# Mutations in a minibinder against a Burkholderia protein-tyrosine-phosphatase

The target is a protein-tyrosine-phosphatase from Burkholderia. Its site spans helices, strands and loops, where hydrophobic side chains lie among many arginines and a few acidic residues.

Target sequence: MTPTPLPCLLVVCEGNVCRSPLAAALLAAKLPRAQVGSAGLAPPPGRPADPLARDMARARGLDLAAHTARPVTTAMSAQADLIFVMDHAQRRVLEARHPFLRGRVFRLGEFTRVADGMPPGIDIFDPYRGTRDDFVRCAALIDLAVGSWLPRLAARWPQATASFHDSQP

Starting 74-residue minibinder: MDKIVRYLVINMKRFLELFPNLPLDDAEVMYRRLKDDFADAAKEAKDKKDAIKQFRKLAKIYKEIIKEAEKKAQ

Backbone model:
Amino acid sequence: MTPTPLPCLLVVCEGNVCRSPLAAALLAAKLPRAQVGSAGLAPPPGRPADPLARDMARARGLDLAAHTARPVTTAMSAQADLIFVMDHAQRRVLEARHPFLRGRVFRLGEFTRVADGMPPGIDIFDPYRGTRDDFVRCAALIDLAVGSWLPRLAARWPQATASFHDSQP
Amino acid sequence: MDKIVRYLVINMKRFLELFPNLPLDDAEVMYRRLKDDFADAAKEAKDKKDAIKQFRKLAKIYKEIIKEAEKKAQ
Repeated sequence: MTPTPLPCLLVVCEGNVCRSPLAAALLAAKLPRAQVGSAGLAPPPGRPADPLARDMARARGLDLAAHTARPVTTAMSAQADLIFVMDHAQRRVLEARHPFLRGRVFRLGEFTRVADGMPPGIDIFDPYRGTRDDFVRCAALIDLAVGSWLPRLAARWPQATASFHDSQP
Repeated sequence: MDKIVRYLVINMKRFLELFPNLPLDDAEVMYRRLKDDFADAAKEAKDKKDAIKQFRKLAKIYKEIIKEAEKKAQ
């Protein structure tokens, strides 16, 4: 049996227009050899990322221009090694729809501490129809959440962090 | 009842398969998550004595899973 050397990661939020596209782009930038995608529990299919979400990505050197919202499918879920959701309720919905996912679904904020000495575990609120400041706050939580996962993901799949120039033929 | 215990055991086993060198802080996070899942399930329980019995069964299984993870980390 050949092990899977590189991860397939899926980031899920409700609409797949504000939170999960940004989080997926951030993860993909930090794990260049990983497959990272995003989807929604109830997306407006085909809708581009929210303009404010695109602004938050651009501020981080990322580009969401190609993103279109899409629903979570059984096939996507089956291929993912880990699925990240924004809150506990989304985890329960996804696991109820696809019971075979039990144990592979985590909040993106599962290991996130907002301050030293505080217990880990945060939900990432939906900034949809909010102000620019709501999007700034939400994106900052996503930064922290992705940052909390990266050491764990790098430990499990060290090859996912390698740049393409690290290996000379 | 037995389904709930099985579900929680599967969750922990799959996490440890993904992250076999789990630090104690991360094990505590997973324990809190399992406690929350069990508390939600216990709200649906028809019989409080059965819920306590299932919790004790889970604790025993969880202890064995952690023992195996610690053994692998050595």

All structures and outcomes here are computed, and no statement about binding has been tested by experiment. Mutated residues always belong to the binder, and residues numbered above 74 to the target.

## Round 1

Tryptophan in place of Leu18 and phenylalanine in place of Met30 leave predicted affinity essentially unchanged, and neither is kept. In helix 1, Leu18 only grazes target Leu82, Arg156 and Trp157, whereas the larger tryptophan rests against all three and Asp81. In helix 2, position 30 loses its light touch on target Phe106. The binder shifts, and gains and losses may cancel.

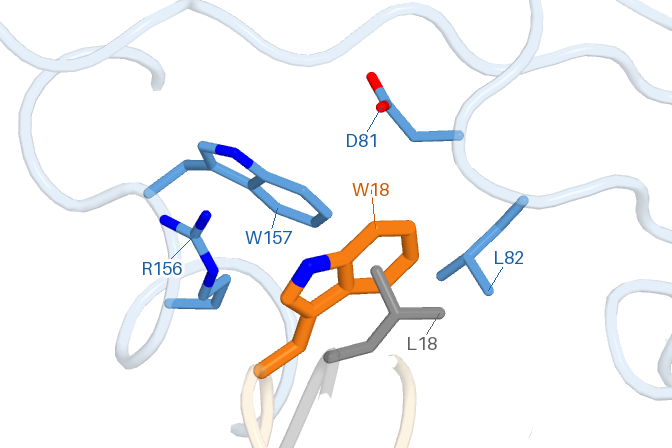
Tryptophan (orange) in place of Leu18 (gray), with target Asp81, Leu82, Arg156 and Trp157 (blue). The close-ups each come from a single predicted structure, whose polar contacts are dashed; the discussion ignores those that don't recur across predictions.

## Round 2

Leucine in place of Val29 and tryptophan in place of Arg33 make a poorer predicted binder. In helix 2, Val29 lies against target Glu110, Phe111 and Pro120, while Arg33 forms a salt bridge with Glu110 and a hydrogen bond to the Val105 backbone. The variant cannot be placed reliably, so crowding and the lost charge are only possible causes.

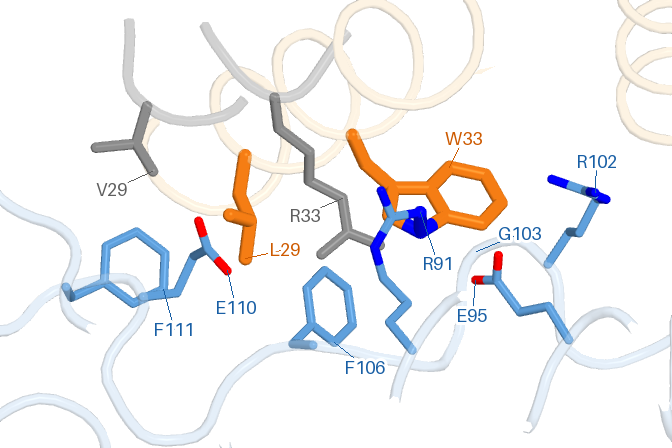
Tryptophan in place of Arg33 and leucine in place of Val29, near target Arg91, Phe106, Glu110 and Phe111.

## Round 3

Alanine in place of Arg14, glutamine in place of Asp25 and alanine in place of Arg33 are together disfavored by the calculation. In helix 1, Arg14 hydrogen-bonds to the target backbone at Phe100 and Arg102; in helix 2, Asp25 merely brushes Arg113. Alanine can reproduce neither arginine's polar contacts, which may matter, although the variant's binding mode is uncertain.

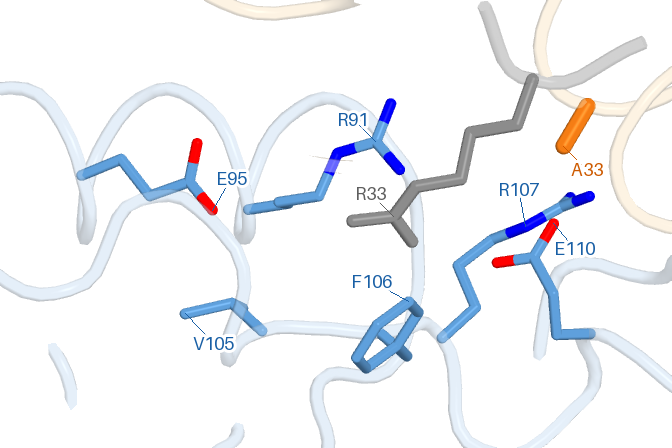
Alanine in place of Arg33, near target Arg91, Val105, Phe106 and Glu110.

## Round 4

With tyrosine in place of Arg14, glutamine in place of Leu18 and glutamate in place of Asp40, predicted affinity is much higher, and this design becomes the running best. Tyr14 trades arginine's backbone bonds for packing and a hydrogen bond with target Asp81. Gln18 hydrogen-bonds to target Arg156, while position 40, in helix 2, loses its salt bridge with Arg92.

The binder also shifts, bringing its Ile4 against target Arg102 and its Tyr7 against Pro99 and Phe100. Removing a positive charge may suit this arginine-rich surface, but the round does not separate the three mutations.

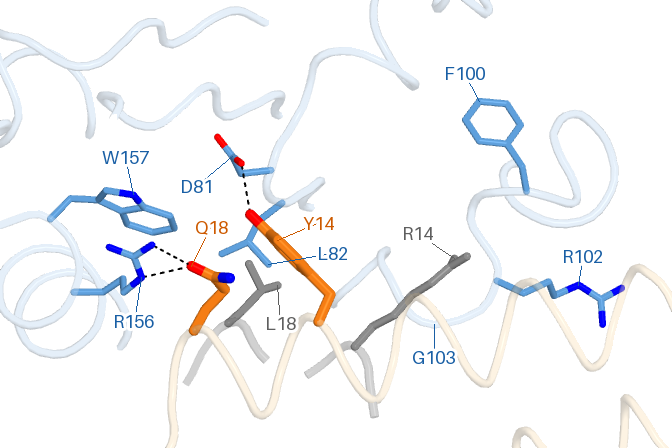
Tyrosine in place of Arg14 and glutamine in place of Leu18, with target Asp81, Phe100, Arg102 and Arg156.

## Round 5

Leucine in place of Ile4, glutamine in place of Phe19 and alanine in place of Glu44 give a design far inferior by the score. In the running best, the loop residue Phe19 nestles against target Leu82, Arg152 and Arg156. Ile4 touches target Arg102, with which Glu44 in helix 2 forms a salt bridge. No dependable complex emerges; the missing aromatic ring is one plausible cause.

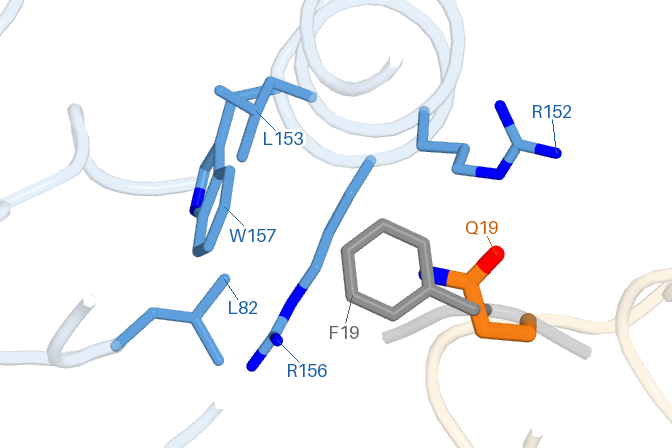
Glutamine in place of Phe19, among target Leu82, Arg152, Leu153, Arg156 and Trp157.

## Round 6

Predicted affinity is much lower with methionine in place of Tyr14 and isoleucine in place of Met30. Methionine lacks the hydroxyl that tyrosine offers target Asp81, and branched isoleucine may fit Phe106 and Phe111 less readily than flexible Met30 does. Both explanations are tentative, since the variant's placement is unresolved.

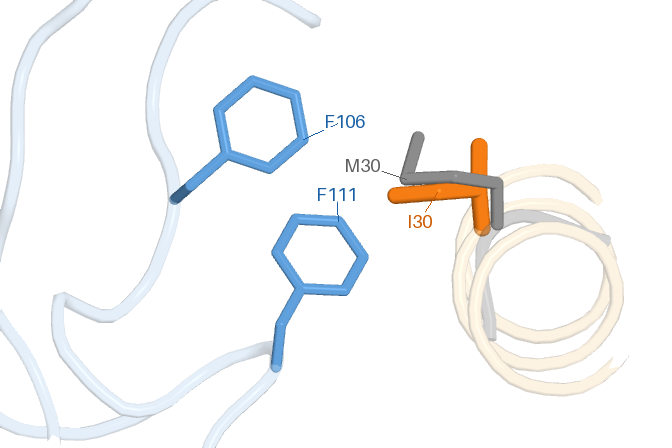
Isoleucine in place of Met30, beside target Phe106 and Phe111.

## Round 7

Aspartate in place of Phe15 and methionine in place of Phe19 yield a far poorer predicted binder. Phe15, in helix 1, ordinarily meets target Phe106, and Phe19 covers Leu82, Arg152 and Arg156. Neither replacement holds a lasting contact, and the binder moves, losing the packing of its Ile4 and Tyr7. The two rings may together anchor it.

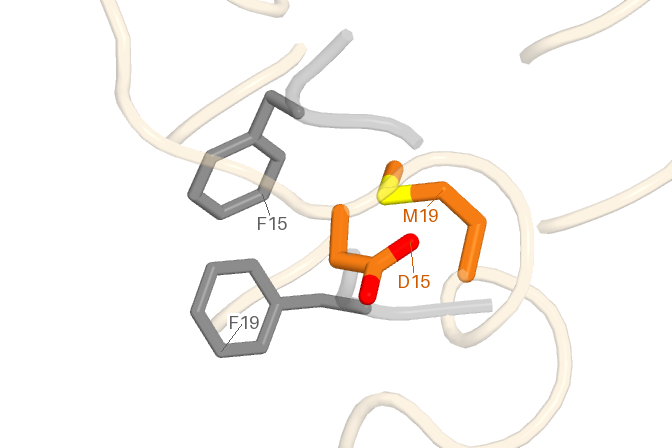
Methionine in place of Phe19 and aspartate in place of Phe15, with the old binder superimposed on the new pose.

## Round 8

Phenylalanine in place of Tyr7 and aspartate in place of Glu44 are strongly disfavored by the calculation. In helix 1, Phe7 keeps contact with target Phe100 but loses Pro99. The shorter Asp44 no longer pairs with target Arg102, and binder Arg33 loses a salt bridge with Glu95. These modest changes do not clearly explain so large a decline.

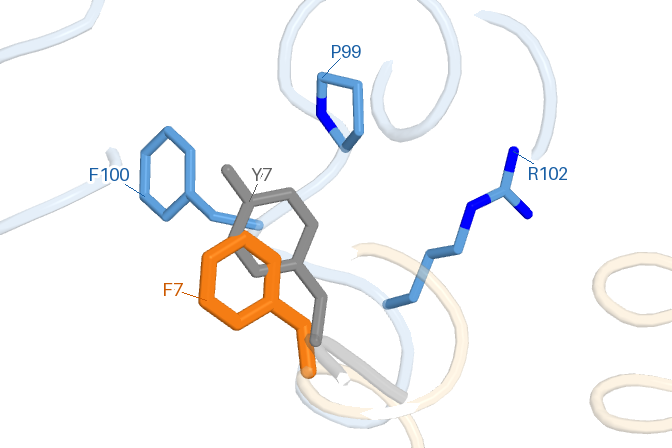
Phenylalanine in place of Tyr7, with target Pro99, Phe100 and Arg102.

## Round 9

With glutamine in place of Asn11, threonine in place of Phe15 and lysine in place of Gln18, predicted affinity is far lower. Asn11, in helix 1, hydrogen-bonds to the target backbone at Phe100 and Arg102 and lies along Gly103 and Arg104. The variant has no trustworthy pose. Disturbed backbone bonds, lost packing against Phe106 and repulsion between lysine and Arg156 could each contribute.

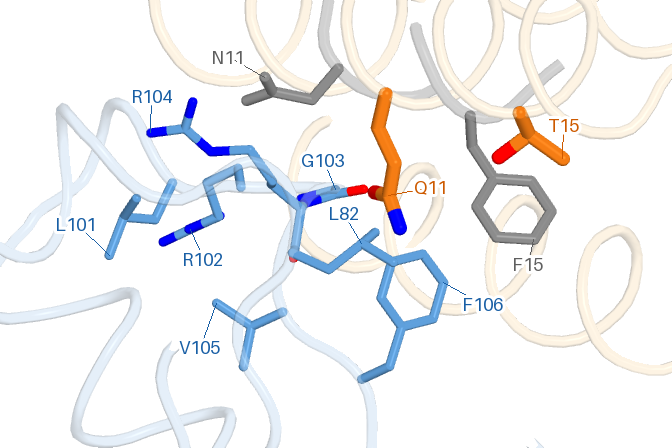
Glutamine in place of Asn11 and threonine in place of Phe15, overlaid on the earlier pose near target Arg102, Gly103, Arg104 and Phe106.

## Round 10

A design with leucine in place of Tyr7 and aspartate in place of Glu40 is greatly inferior by the score. Its position on the target is uncertain. Because Glu40 scarcely reaches target Arg92, the likelier cost is removal of the tyrosine lying across Pro99 and Phe100.

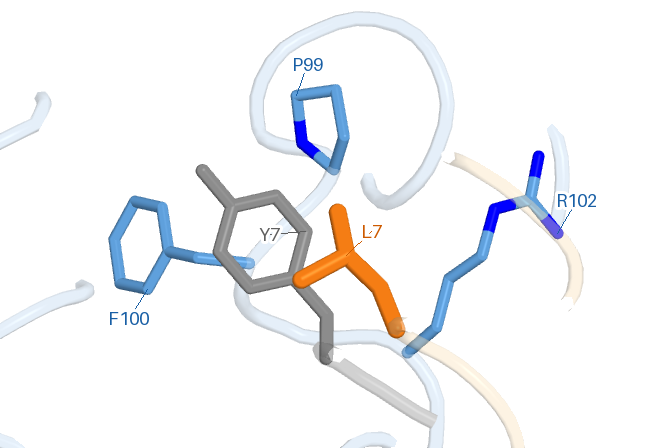
Leucine in place of Tyr7, beside target Pro99, Phe100 and Arg102.

## Round 11

Glutamine in place of Asn11 and tyrosine in place of Glu44 produce a much poorer predicted binder. No reliable arrangement is found. Glutamine's extra methylene may misalign the amide that bonds to the target backbone at Phe100 and Arg102, although exchanging the acid near Arg102 for a bulky ring could also interfere.

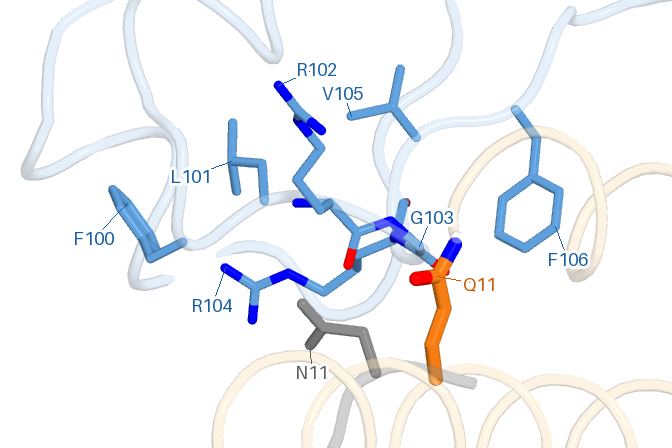
Glutamine in place of Asn11, overlaid on the earlier pose beside target Phe100 through Phe106.

## Round 12

Leucine in place of Gln18 and aspartate in place of Glu40 are favored by the calculation, giving a new running best. Leu18 exchanges the hydrogen bond with target Arg156 for packing against Leu82, Arg156 and Trp157, suggesting that this patch suits a nonpolar side chain. Asp40 makes no persistent contact.

Both mutations restore starting residues. Tyr14 is now the only difference from the start and so accounts for the predicted gain over it.

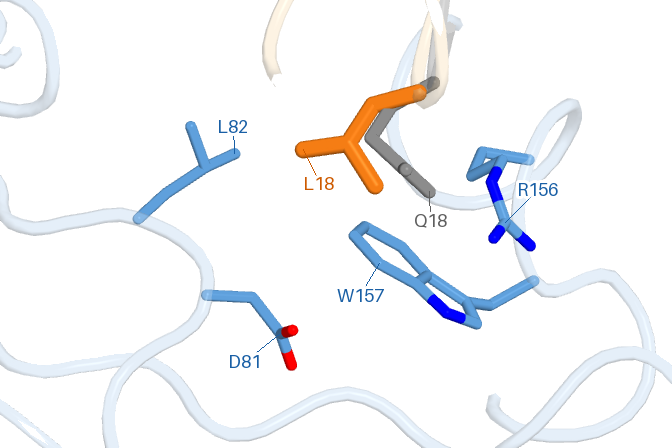
Leucine in place of Gln18, with target Asp81, Leu82, Arg156 and Trp157.

## Round 13

Predicted affinity is sharply lower with tryptophan in place of Asn11 and tyrosine in place of Arg33. In the running best, Asn11 hydrogen-bonds to target Arg104 as well as the loop backbone, and Arg33 engages Val105, Phe106 and Glu110. The aromatic replacements probably cannot preserve these polar networks, though the variant cannot be positioned with confidence.

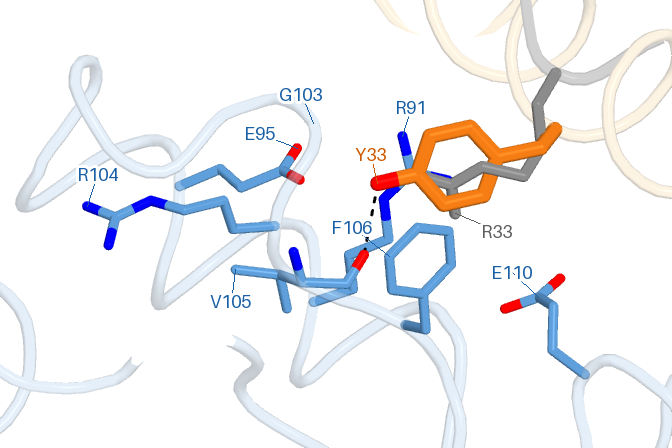
Tyrosine in place of Arg33, near target Arg91, Val105, Phe106 and Glu110.

## Round 14

Tyrosine in place of Met12, glutamate in place of Leu18 and leucine in place of Met30 are heavily disfavored by the calculation. Glu18 gains a salt bridge with target Arg156 but gives up Leu82 and Trp157. Leu30 only skims Phe106 and loses Phe111, and binder Tyr14 stops packing against Asp81. Position 12, in helix 1, stays marginal. The new charge pair apparently cannot repay the lost packing.

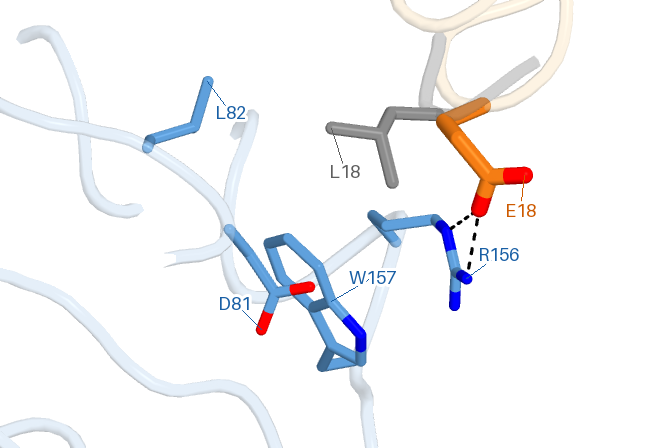
Glutamate in place of Leu18, with target Asp81, Leu82, Arg156 and Trp157.

## Round 15

Tyrosine in place of Met12 and aspartate in place of Glu44 make a better predicted binder, and both are kept. Tyr12 settles against target Gly103, which methionine hardly reaches; glycine's exposed backbone may suit a flat ring. Asp44 forfeits the salt bridge with Arg102, which therefore seems dispensable. By inference, the decline in round 8 owes more to Phe7, and that in round 14 to Glu18 or Leu30.

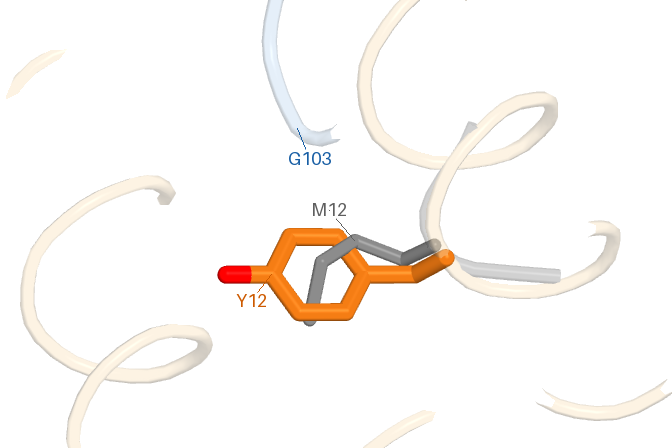
Tyrosine in place of Met12, beside target Gly103.

## The final design and the target's preferences

The overall best design comes from round 15. It carries tyrosine in place of both Met12 and Arg14, and aspartate in place of Glu44. Its predicted affinity is far higher than the starting design's, and its interface is modelled with confidence.

Final sequence: MDKIVRYLVINYKYFLELFPNLPLDDAEVMYRRLKDDFADAAKDAKDKKDAIKQFRKLAKIYKEIIKEAEKKAQ

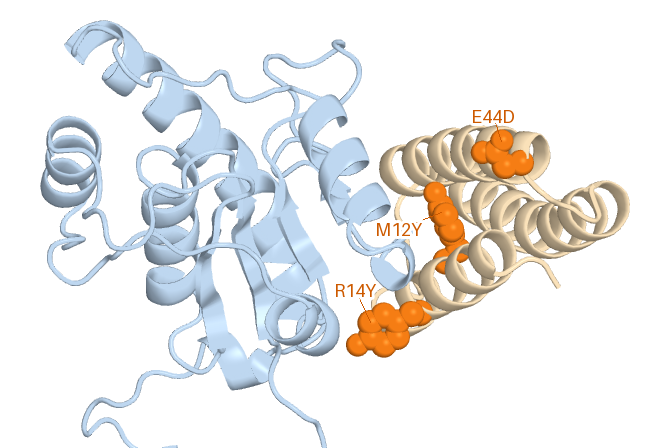
The final complex, with the target pale blue, the binder pale orange and side chains that differ from the start as orange spheres.

Along helix 1 and the following loop, the predictions favor tyrosine at position 14, hydrogen-bonded to target Asp81. Other preferences are inferred from combined mutations: tyrosine at 7 against Pro99 and Phe100, a short amide at 11 for the target's loop backbone, and tyrosine at 12 over Gly103. Phenylalanines at 15 and 19 and leucine at 18 cover the surface around Leu82, Phe106 and Trp157.

On helix 2, the predictions favor compact valine at 29 against target Phe111 and Pro120, flexible methionine at 30 against Phe106 and Phe111, and arginine at 33 for Glu110 and the Val105 backbone. Salt bridges from positions 40 and 44 appear optional. The calculation disfavors designs that replace Tyr7 or Arg33, enlarge Asn11, remove the rings at 15 or 19, or put a charge at 18.